The starting design is a 125-residue nanobody that sits against a mostly helical patch of CciR, a protein from Burkholderiaceae. Both the structures and the binding outcomes here are computational estimates, and none has been measured.

The target sequence, which may cover just one domain: MAYLISAQFHFELHRLALVPSRRAAHLLTPRQLECLTWVARGKTSAEIGEILGCSRYTVDYHIEEAMEALNIRSRTAAAVHATVQGIIKP

The starting nanobody: QVQLQESGGGLVQAGGSLRLSCAASGGTISKYHMGWFRQAPGKEREFVAASFSFSGRTYYADSVRGRFTISRDNAKNTVYLEMNSLKPEDTAVYYCAARRRGGGDFLGPFEGDFWGQGTQVTVSS

Structure prediction before any mutation:
Amino acid sequence: MAYLISAQFHFELHRLALVPSRRAAHLLTPRQLECLTWVARGKTSAEIGEILGCSRYTVDYHIEEAMEALNIRSRTAAAVHATVQGIIKP
Amino acid sequence: QVQLQESGGGLVQAGGSLRLSCAASGGTISKYHMGWFRQAPGKEREFVAASFSFSGRTYYADSVRGRFTISRDNAKNTVYLEMNSLKPEDTAVYYCAARRRGGGDFLGPFEGDFWGQGTQVTVSS
């Protein structure tokens, strides 16, 4: 139930936006956006973990998933790209 | 679904080395983030090392950094943990774990979809 509702919610947000399916902010989860925002602010994964109440490894996982979604192989480059494109506002 | 089998554990003297293997079947490791965890008697399972599939980057717990190396052999569909300069506090059951890429928005790494049965490593003083 929760999975189906979550997936349907995702599709409805995309459809209601009436934008190309490639709007980058919709490609990233809230946690991924949050982690990249802190990366753009110059925080280490350990520092981000303390801020967000999760382990450093969880932060690195979210950053890696965001990098894959953006197809960018550097965390610094991913944060810069996301900032320039307006995906995040550090 | 991917199934994982660890091997290579055993008894080793402090300062020694071991190489753990995690053979995967039912799936190709290149599609997964791979990791090693360990659990000592009376303690919680802890993260040891990770190899993320997209970037190829590796991450280590501070307690093992510089002594352990995680690597992949895609041809053998196997992940390794090379453990050097072993200490008695490295004694634990070591588990291999796999997590599908793009699957978890709010889950921690390697709380993961698939786990091996574990292999015992004992480091004597």

Residues are numbered sequentially along each chain, not by an antibody scheme. The center of the site is the target's Y61, surrounded by the binder's H33 from CDR1, F52 from CDR2, and R99 and P109 from CDR3. Around it runs an acidic stripe of target residues: D60, E64, E65 and E68. At one end of the site, the binder's F54 lies against the target's M67 and the loop beyond. At the other, framework residue F47 leans on the target's Y57, and framework D62 forms a salt bridge with the target's R56.

A script picks the changes, and each mutant is compared with its parent, the best design up to that point.

F54→Q + G103→R — predicted effect: unfavorable for binding. In the parent, F54 rests against the target's M67, E68, N71 and R73, while G103 in CDR3 only grazes the target's Y61 and E65. Glutamine gives up a broad hydrophobic face, and arginine adds bulk where there was no side chain. Either could be costly, but the mutant cannot be placed reliably on the target, so its contacts are unknown.

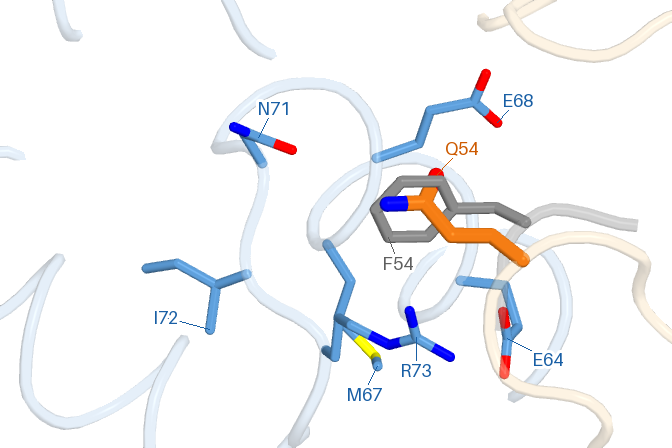
F54→Q beside the target's M67, E68, N71 and R73, with the old side chain in gray, the new one in orange and target residues in blue. In every panel, a dashed line is a polar contact in that particular model; the discussion ignores those that don't recur across predictions.

With F52→I + F54→Y, interaction with the target is predicted to be disfavored. The parent's F52 lies across the target's D60, Y61 and E64. Isoleucine branches close to the backbone and may fit that surface poorly, while tyrosine at 54 brings a hydroxyl that needs room and a partner. No dependable pose emerges to test either idea, and the starting design remains the parent.

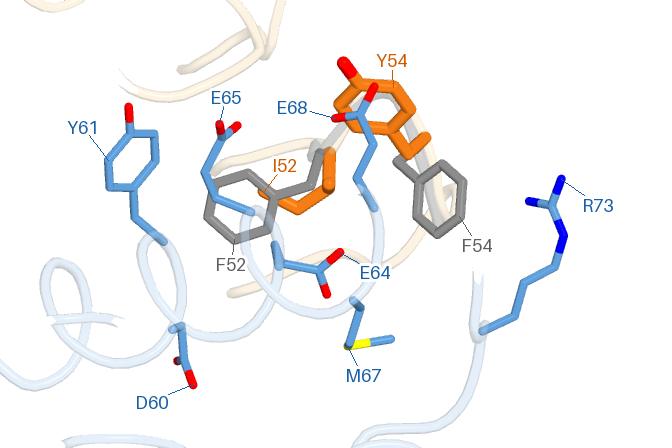
F52→I + F54→Y, laid onto the parent's pose, near the target's D60, Y61, E64, M67 and R73.

Here's my read on S55→T + Y59→L + P109→F: probably a gain in predicted affinity. The binder's T55 keeps serine's hydrogen bond to the target's E64 and, with its extra methyl group, now packs against that residue too. L59 gives up tyrosine's hydrogen bond to E64 but touches the target's Y57 as well as D60. Nearby, the binder's R57 gains a salt bridge to D60.

F109 only brushes the target's Y57, whereas proline sat against Y57, T58 and Y61. The contacts therefore suggest that CDR2 supplies the benefit, though no change is isolated. All three are carried forward.

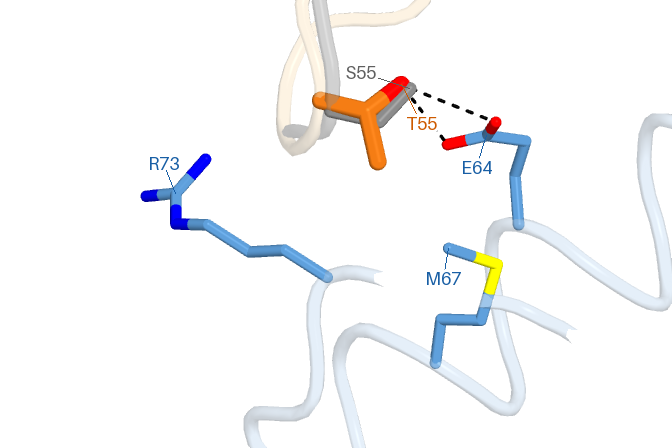
The binder's S55→T with the target's E64, M67 and R73.

F52→Y + F110→L: predicted binding deteriorates versus the parent. The first change adds a hydroxyl to a ring already pressed against the target's helix, and the second removes a CDR3 ring that touches the target's Y57. Crowding and lost packing are both plausible, but the modeled complex is too uncertain to decide.

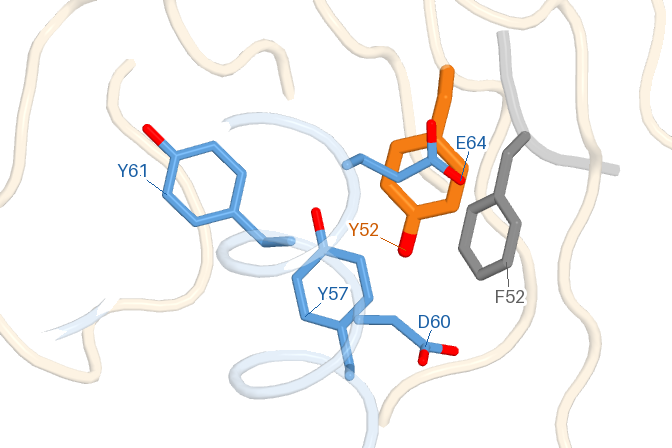
F52→Y with the target's Y57, D60, Y61 and E64.

R57→G + G104→V — predicted effect: unfavorable for binding. Glycine at 57 removes the side chain that pairs with the target's D60. The binder's G104 lies just within reach of the target's Y61, and valine there could restrict how CDR3 bends. Without a trustworthy pose, both explanations are inferences.

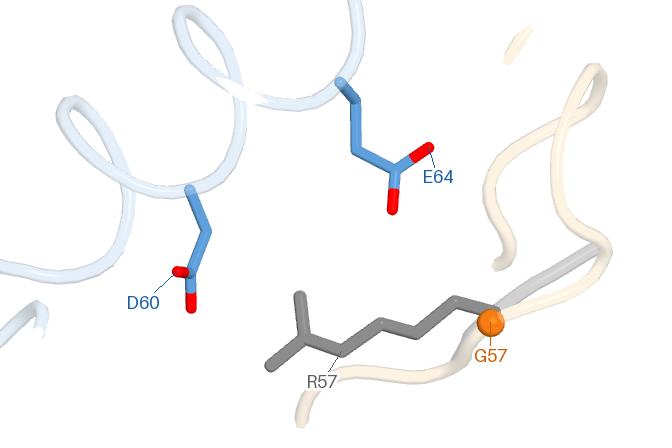
R57→G with the target's D60 and E64.

With F106→M + L107→D, interaction with the target is expected to be favored. Neither of these CDR3 positions has a lasting contact in the parent. Now M106 makes a backbone hydrogen bond to the target's H62, and D107 forms a salt bridge with the target's R31. Replacing an idle hydrophobic residue with an acid near an arginine makes chemical sense, while methionine may help by letting the backbone settle differently. The pair joins the parent.

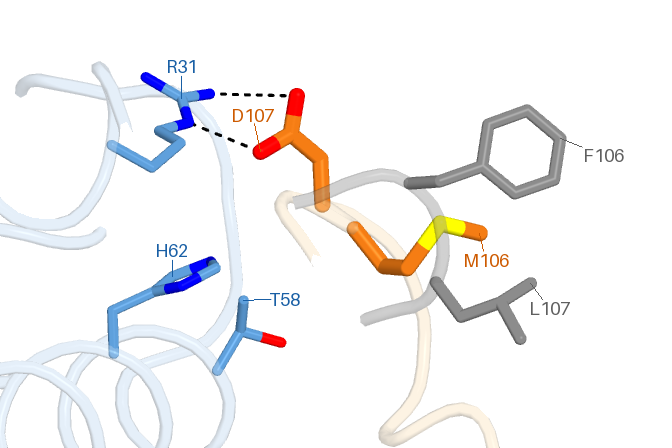
F106→M + L107→D, with the old binder laid onto the new pose, beside the target's R31, T58 and H62.

My read on G108→E is a probable gain in modeled affinity. Glycine offers only a backbone hydrogen bond to the target's T58. Glutamate bonds to T58 and also reaches the target's S55, at both its side chain and its backbone. These residues sit at the start of a helix, where hydroxyls and exposed backbone NH groups make good partners for a carboxylate. This change stands alone, so it earns the credit and is kept.

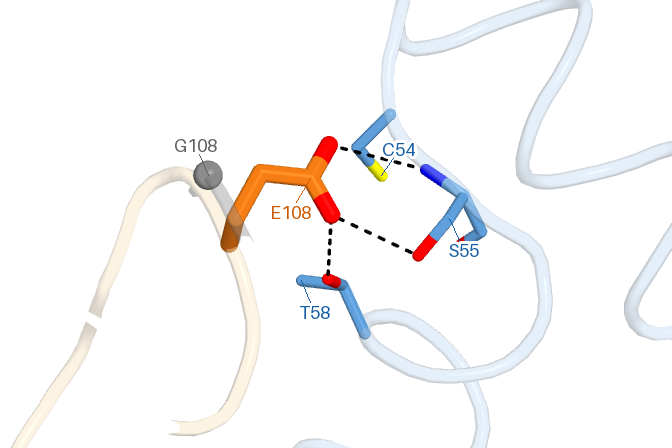
G108→E with the target's C54, S55 and T58.

I29→V + R101→N: computed binding falls behind the parent's. Position 29 in CDR1 makes no stable contact with either side chain. At 101, a salt bridge to the target's E68 becomes a neutral hydrogen bond. Farther along CDR3, M106 gains contact with the target's R31, but G104 and E108 lose their hydrogen bonds to the target's Y61 and S55, respectively. It is tempting to blame the lost charge, yet this mutant cannot separate the two changes.

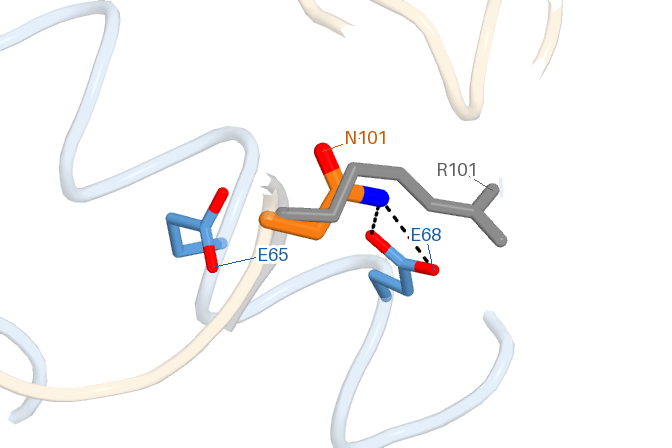
R101→N with the target's E65 and E68.

G103→L — predicted effect: unfavorable for binding. Glycine skims the target's Y61 and E65, and leucine finds nothing to hold. Meanwhile, the binder's D105 loses its hydrogen bonds to the target's T29 and the backbone of R31, along with its packing against R31. Glycine probably permits a loop shape that puts D105 in place, so a residue can matter while hardly touching the target.

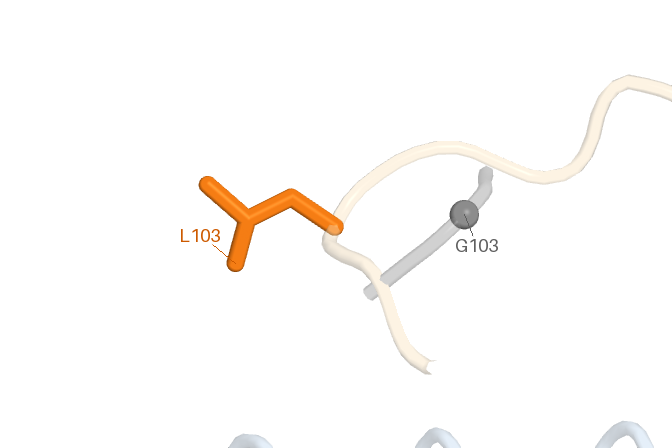
G103→L, with the old binder laid onto the new pose and no target residue close enough to draw.

With D107→L, interaction with the target is predicted to be strongly disfavored. In the current parent, D107 has only glancing contact with the target's R31, C54 and T58, and leucine actually packs against R31. The binder's G103 and D105 pick up contacts too, but G104 loses its bond to the target's Y61, and E108 its bond to the target's S55. The acid may matter through longer-range attraction to R31 or through loop shape. Because this reverses a single earlier change, it shows that D107 counts in its own right.

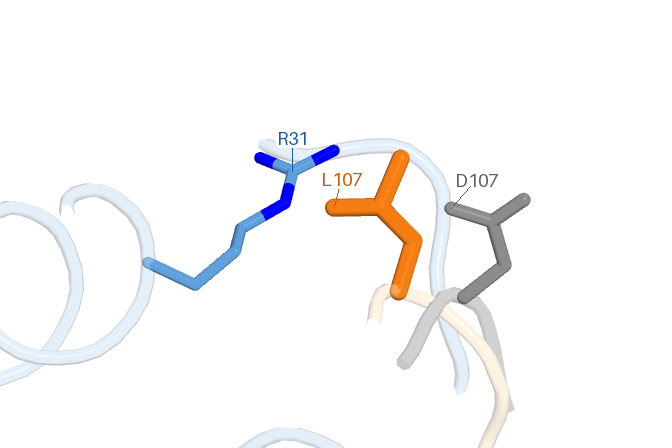
D107→L beside the target's R31.

Here's my read on R101→L + G103→R: probably a loss in predicted affinity. Leucine cannot keep the salt bridge to the target's E68 and scarcely reaches it. R103 forms backbone hydrogen bonds to the target's Y61 and E65, but its charge finds no salt bridge. The binder's G104 also lets go of Y61, and D105 of the target's T29. Once again, replacing G103 coincides with disruption at D105.

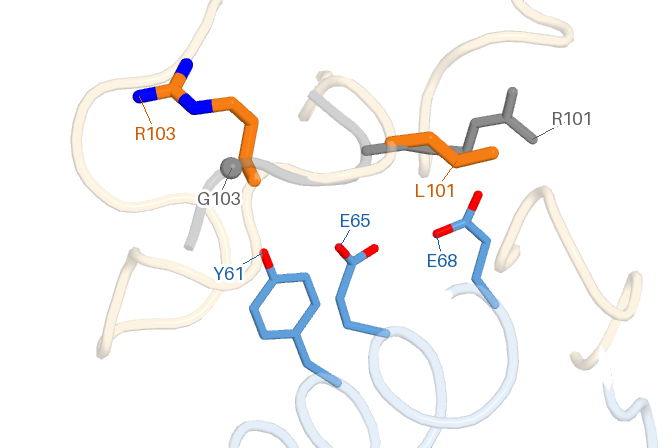
R101→L + G103→R with the target's Y61, E65 and E68.

I29→V + T55→S + M106→F + D107→E: predicted binding deteriorates sharply versus the parent. The binder's S55 still hydrogen-bonds to the target's E64 but lacks threonine's packing against E64 and R73. F106 loses the backbone bond to the target's H62, E107 only grazes the target's C54 and T58, and V29 stays out of contact. The binder's G104 and D105 lose contacts as well. Each swap looks conservative on paper, yet together they do considerable damage.

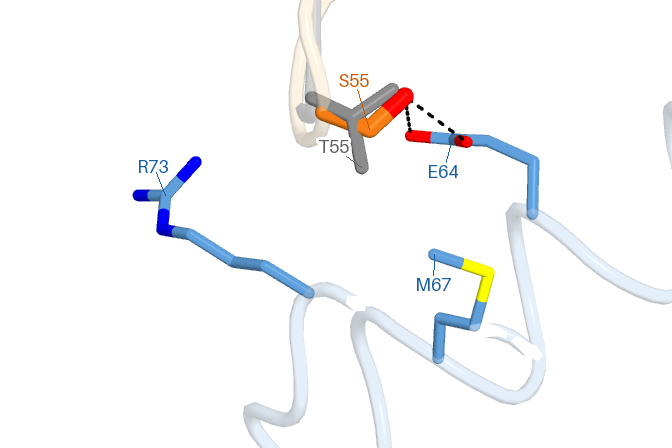
T55→S with the target's E64, M67 and R73.

F52→L + L59→G + D105→N — predicted effect: strongly unfavorable for binding. L52 keeps contact with the target's D60 and E64 but not Y61, and G59 has no side chain to lay against the target's Y57 and D60. The parent's D105 nestles among the target's T29, R31 and H62, whereas neutral asparagine merely brushes H62.

The whole pose shifts. The binder's F54 and R57 gain contacts, while E108 loses its bonds to the target's S55 and T58. Several supports go at once, so the blame cannot be assigned to one.

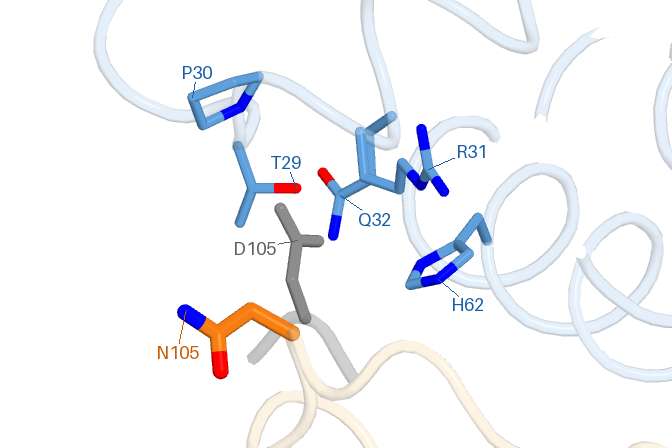
D105→N with the target's T29, P30, R31, Q32 and H62.

With T55→K + R99→Y + R101→N, interaction with the target is expected to be heavily disfavored. In the parent, T55 fits against the target's E64 and R73, R99 both packs against and hydrogen-bonds to the target's Y61, and R101 pairs with the target's E68. Lysine might seem a match for E64, but it is long and would put positive charge near R73. Tyrosine may not reproduce arginine's hold on Y61. The mutant has no reliable placement to confirm either suspicion.

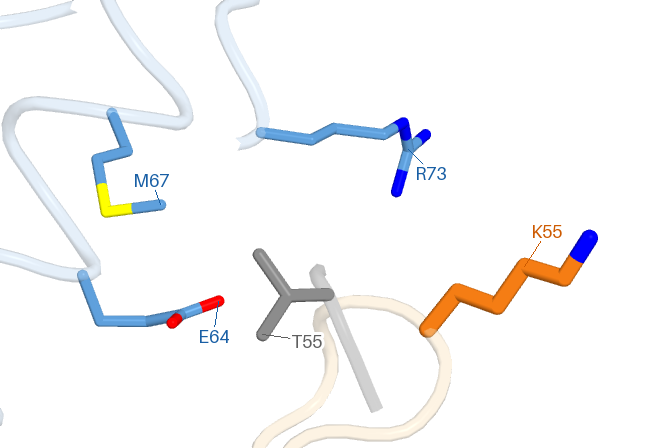
T55→K, laid onto the parent's pose, near the target's E64, M67 and R73.

My read on F52→Q is probably a large loss in computed affinity. This change alone leaves the nanobody without a convincing pose. Although the target's D60 and E64 are acidic, their side-chain carbons and the ring of Y61 offer a surface for nonpolar packing. A polar amide is apparently a poor substitute there.

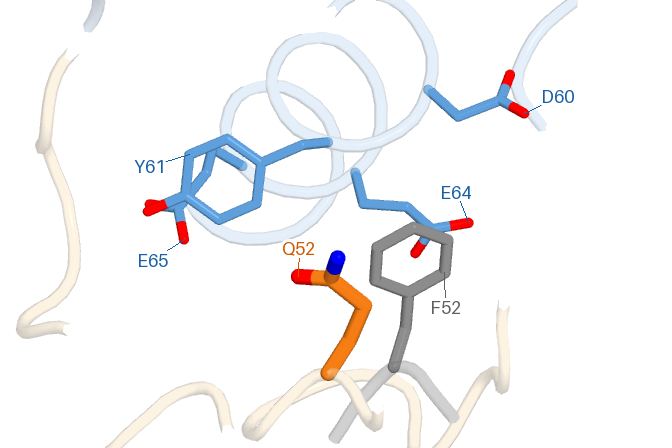
F52→Q with the target's D60, Y61, E64 and E65.

F52→L + L59→Y + R99→K + F109→Y: modeled binding drops far below the parent's. All four positions contact the target's helix between Y57 and E64. That includes F109, which in this parent rests on the target's Y57, T58 and Y61 and makes a backbone hydrogen bond to T58. Reshaping so much of the central packing may be too disruptive, though the mutant's pose is too uncertain to show how.

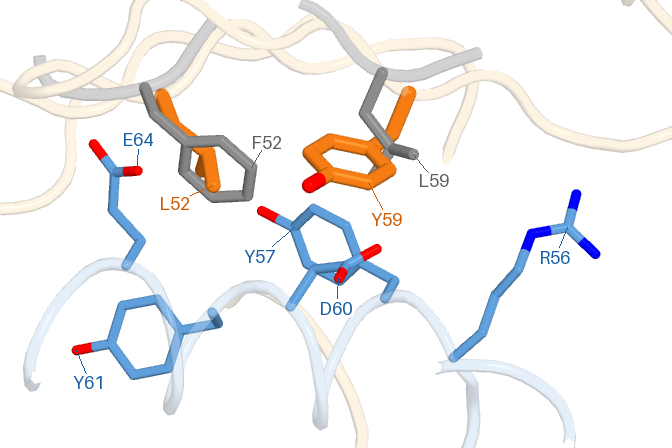
F52→L + L59→Y with the target's R56, Y57, D60, Y61 and E64.

R57→K + L59→Y + R99→K + F109→Y — predicted effect: strongly unfavorable for binding. The parent's R57 no longer holds a steady contact, and K57 restores a salt bridge to the target's D60, though close to the target's positive R56. Y59 adds a hydrogen bond to D60, and the binder's F54 and T55 gain contacts too.

Against that, K99 loses the hydrogen bond to the target's Y61, and Y109 keeps only a light touch on the target's Y57. Framework residues F47 and D62 also release the target's Y57 and R56. The new CDR2 contacts apparently cannot pay for these losses.

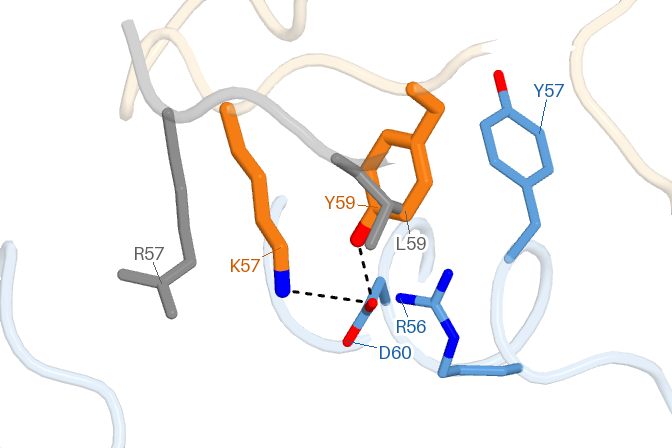
R57→K + L59→Y with the target's R56, Y57 and D60.

With K31→R + F52→L + R57→K + R101→N, interaction with the target is predicted to be favored. L52 packs against the target's D60 and E64, and the binder's H33 and F54 gain contacts with E64, perhaps because the smaller leucine lets them settle closer. K57 forms a salt bridge to D60 despite the target's R75 nearby. N101 trades the salt bridge with the target's E68 for a hydrogen bond and keeps the packing. The binder's position 31 stays out of contact, and its Y60 loses a backbone bond to the target's R56.

Three of these changes also appear in losing mutants, which shows how little a group's failure says about each member. All four are carried forward, with the credit shared.

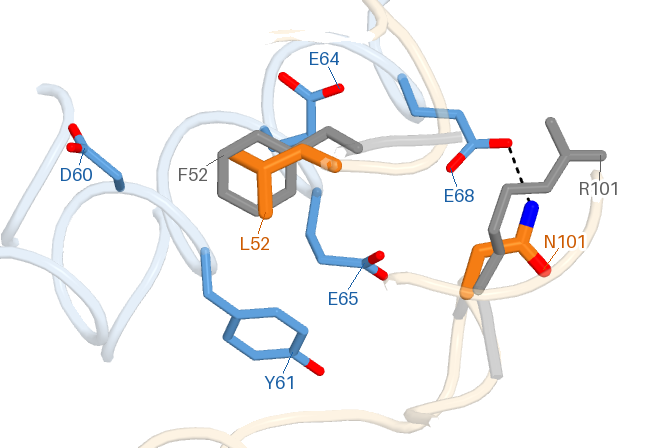
F52→L + R101→N with the target's D60, Y61, E64, E65 and E68.

Here's my read on I29→V: probably a loss in predicted affinity. Neither residue holds onto the target, yet the binder's N101 stops packing against the target's E68, and D105 against the target's H62. Direct contacts do not explain this, though isoleucine may support the loops from within. The result also suggests that valine contributes to the earlier loss with I29→V + R101→N. The parent keeps I29.

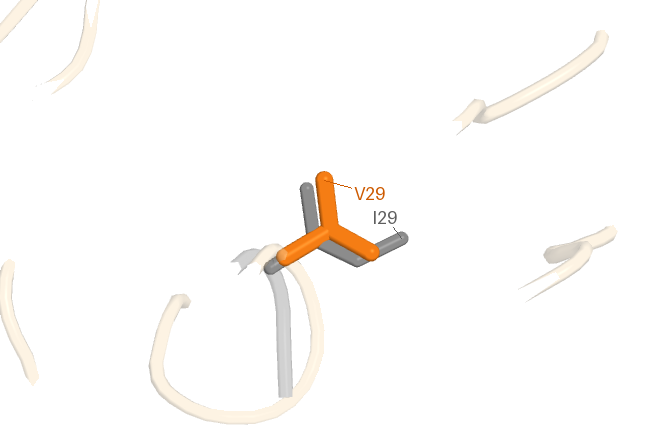
I29→V, with no target residue close enough to draw.

The best design overall carries K31→R + F52→L + S55→T + R57→K + Y59→L + R101→N + F106→M + L107→D + G108→E + P109→F. It is predicted to bind far better than the start, and its interface is modeled with confidence.

Its sequence: QVQLQESGGGLVQAGGSLRLSCAASGGTISRYHMGWFRQAPGKEREFVAASLSFTGKTLYADSVRGRFTISRDNAKNTVYLEMNSLKPEDTAVYYCAARRNGGGDMDEFFEGDFWGQGTQVTVSS

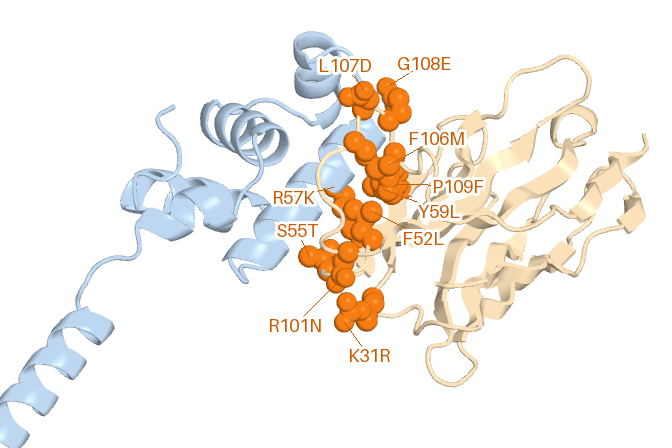
The final complex, with the target in pale blue, the binder in pale orange and side chains that differ from the start as orange spheres.

So what does CciR want from a binder? The predictions favor a CDR3 with well-placed acids: D105 by the target's T29 and R31, D107 near that same arginine, and E108 at the target's S55 and T58. Single changes support the last two directly. In the center, the favored design keeps H33, R99 and F109 around the target's Y61, with framework F47 and D62 holding the target's Y57 and R56.

Along the acidic stripe, the predictions favor a mix of nonpolar packing and polar partners. On the binder, that means leucine or phenylalanine at 52, phenylalanine at 54 and leucine at 59, with threonine at 55, lysine at 57 and asparagine or arginine at 101 meeting the target's E64, D60 and E68, respectively. Most of these preferences come from grouped changes, so they are less certain.

The clearest things to avoid, according to the predictions, are a polar glutamine at 52, a hydrophobic leucine at 107, bulk in place of G103, and trimming I29 to valine. Those last two positions hardly meet the target, but they appear to keep the residues that do in place.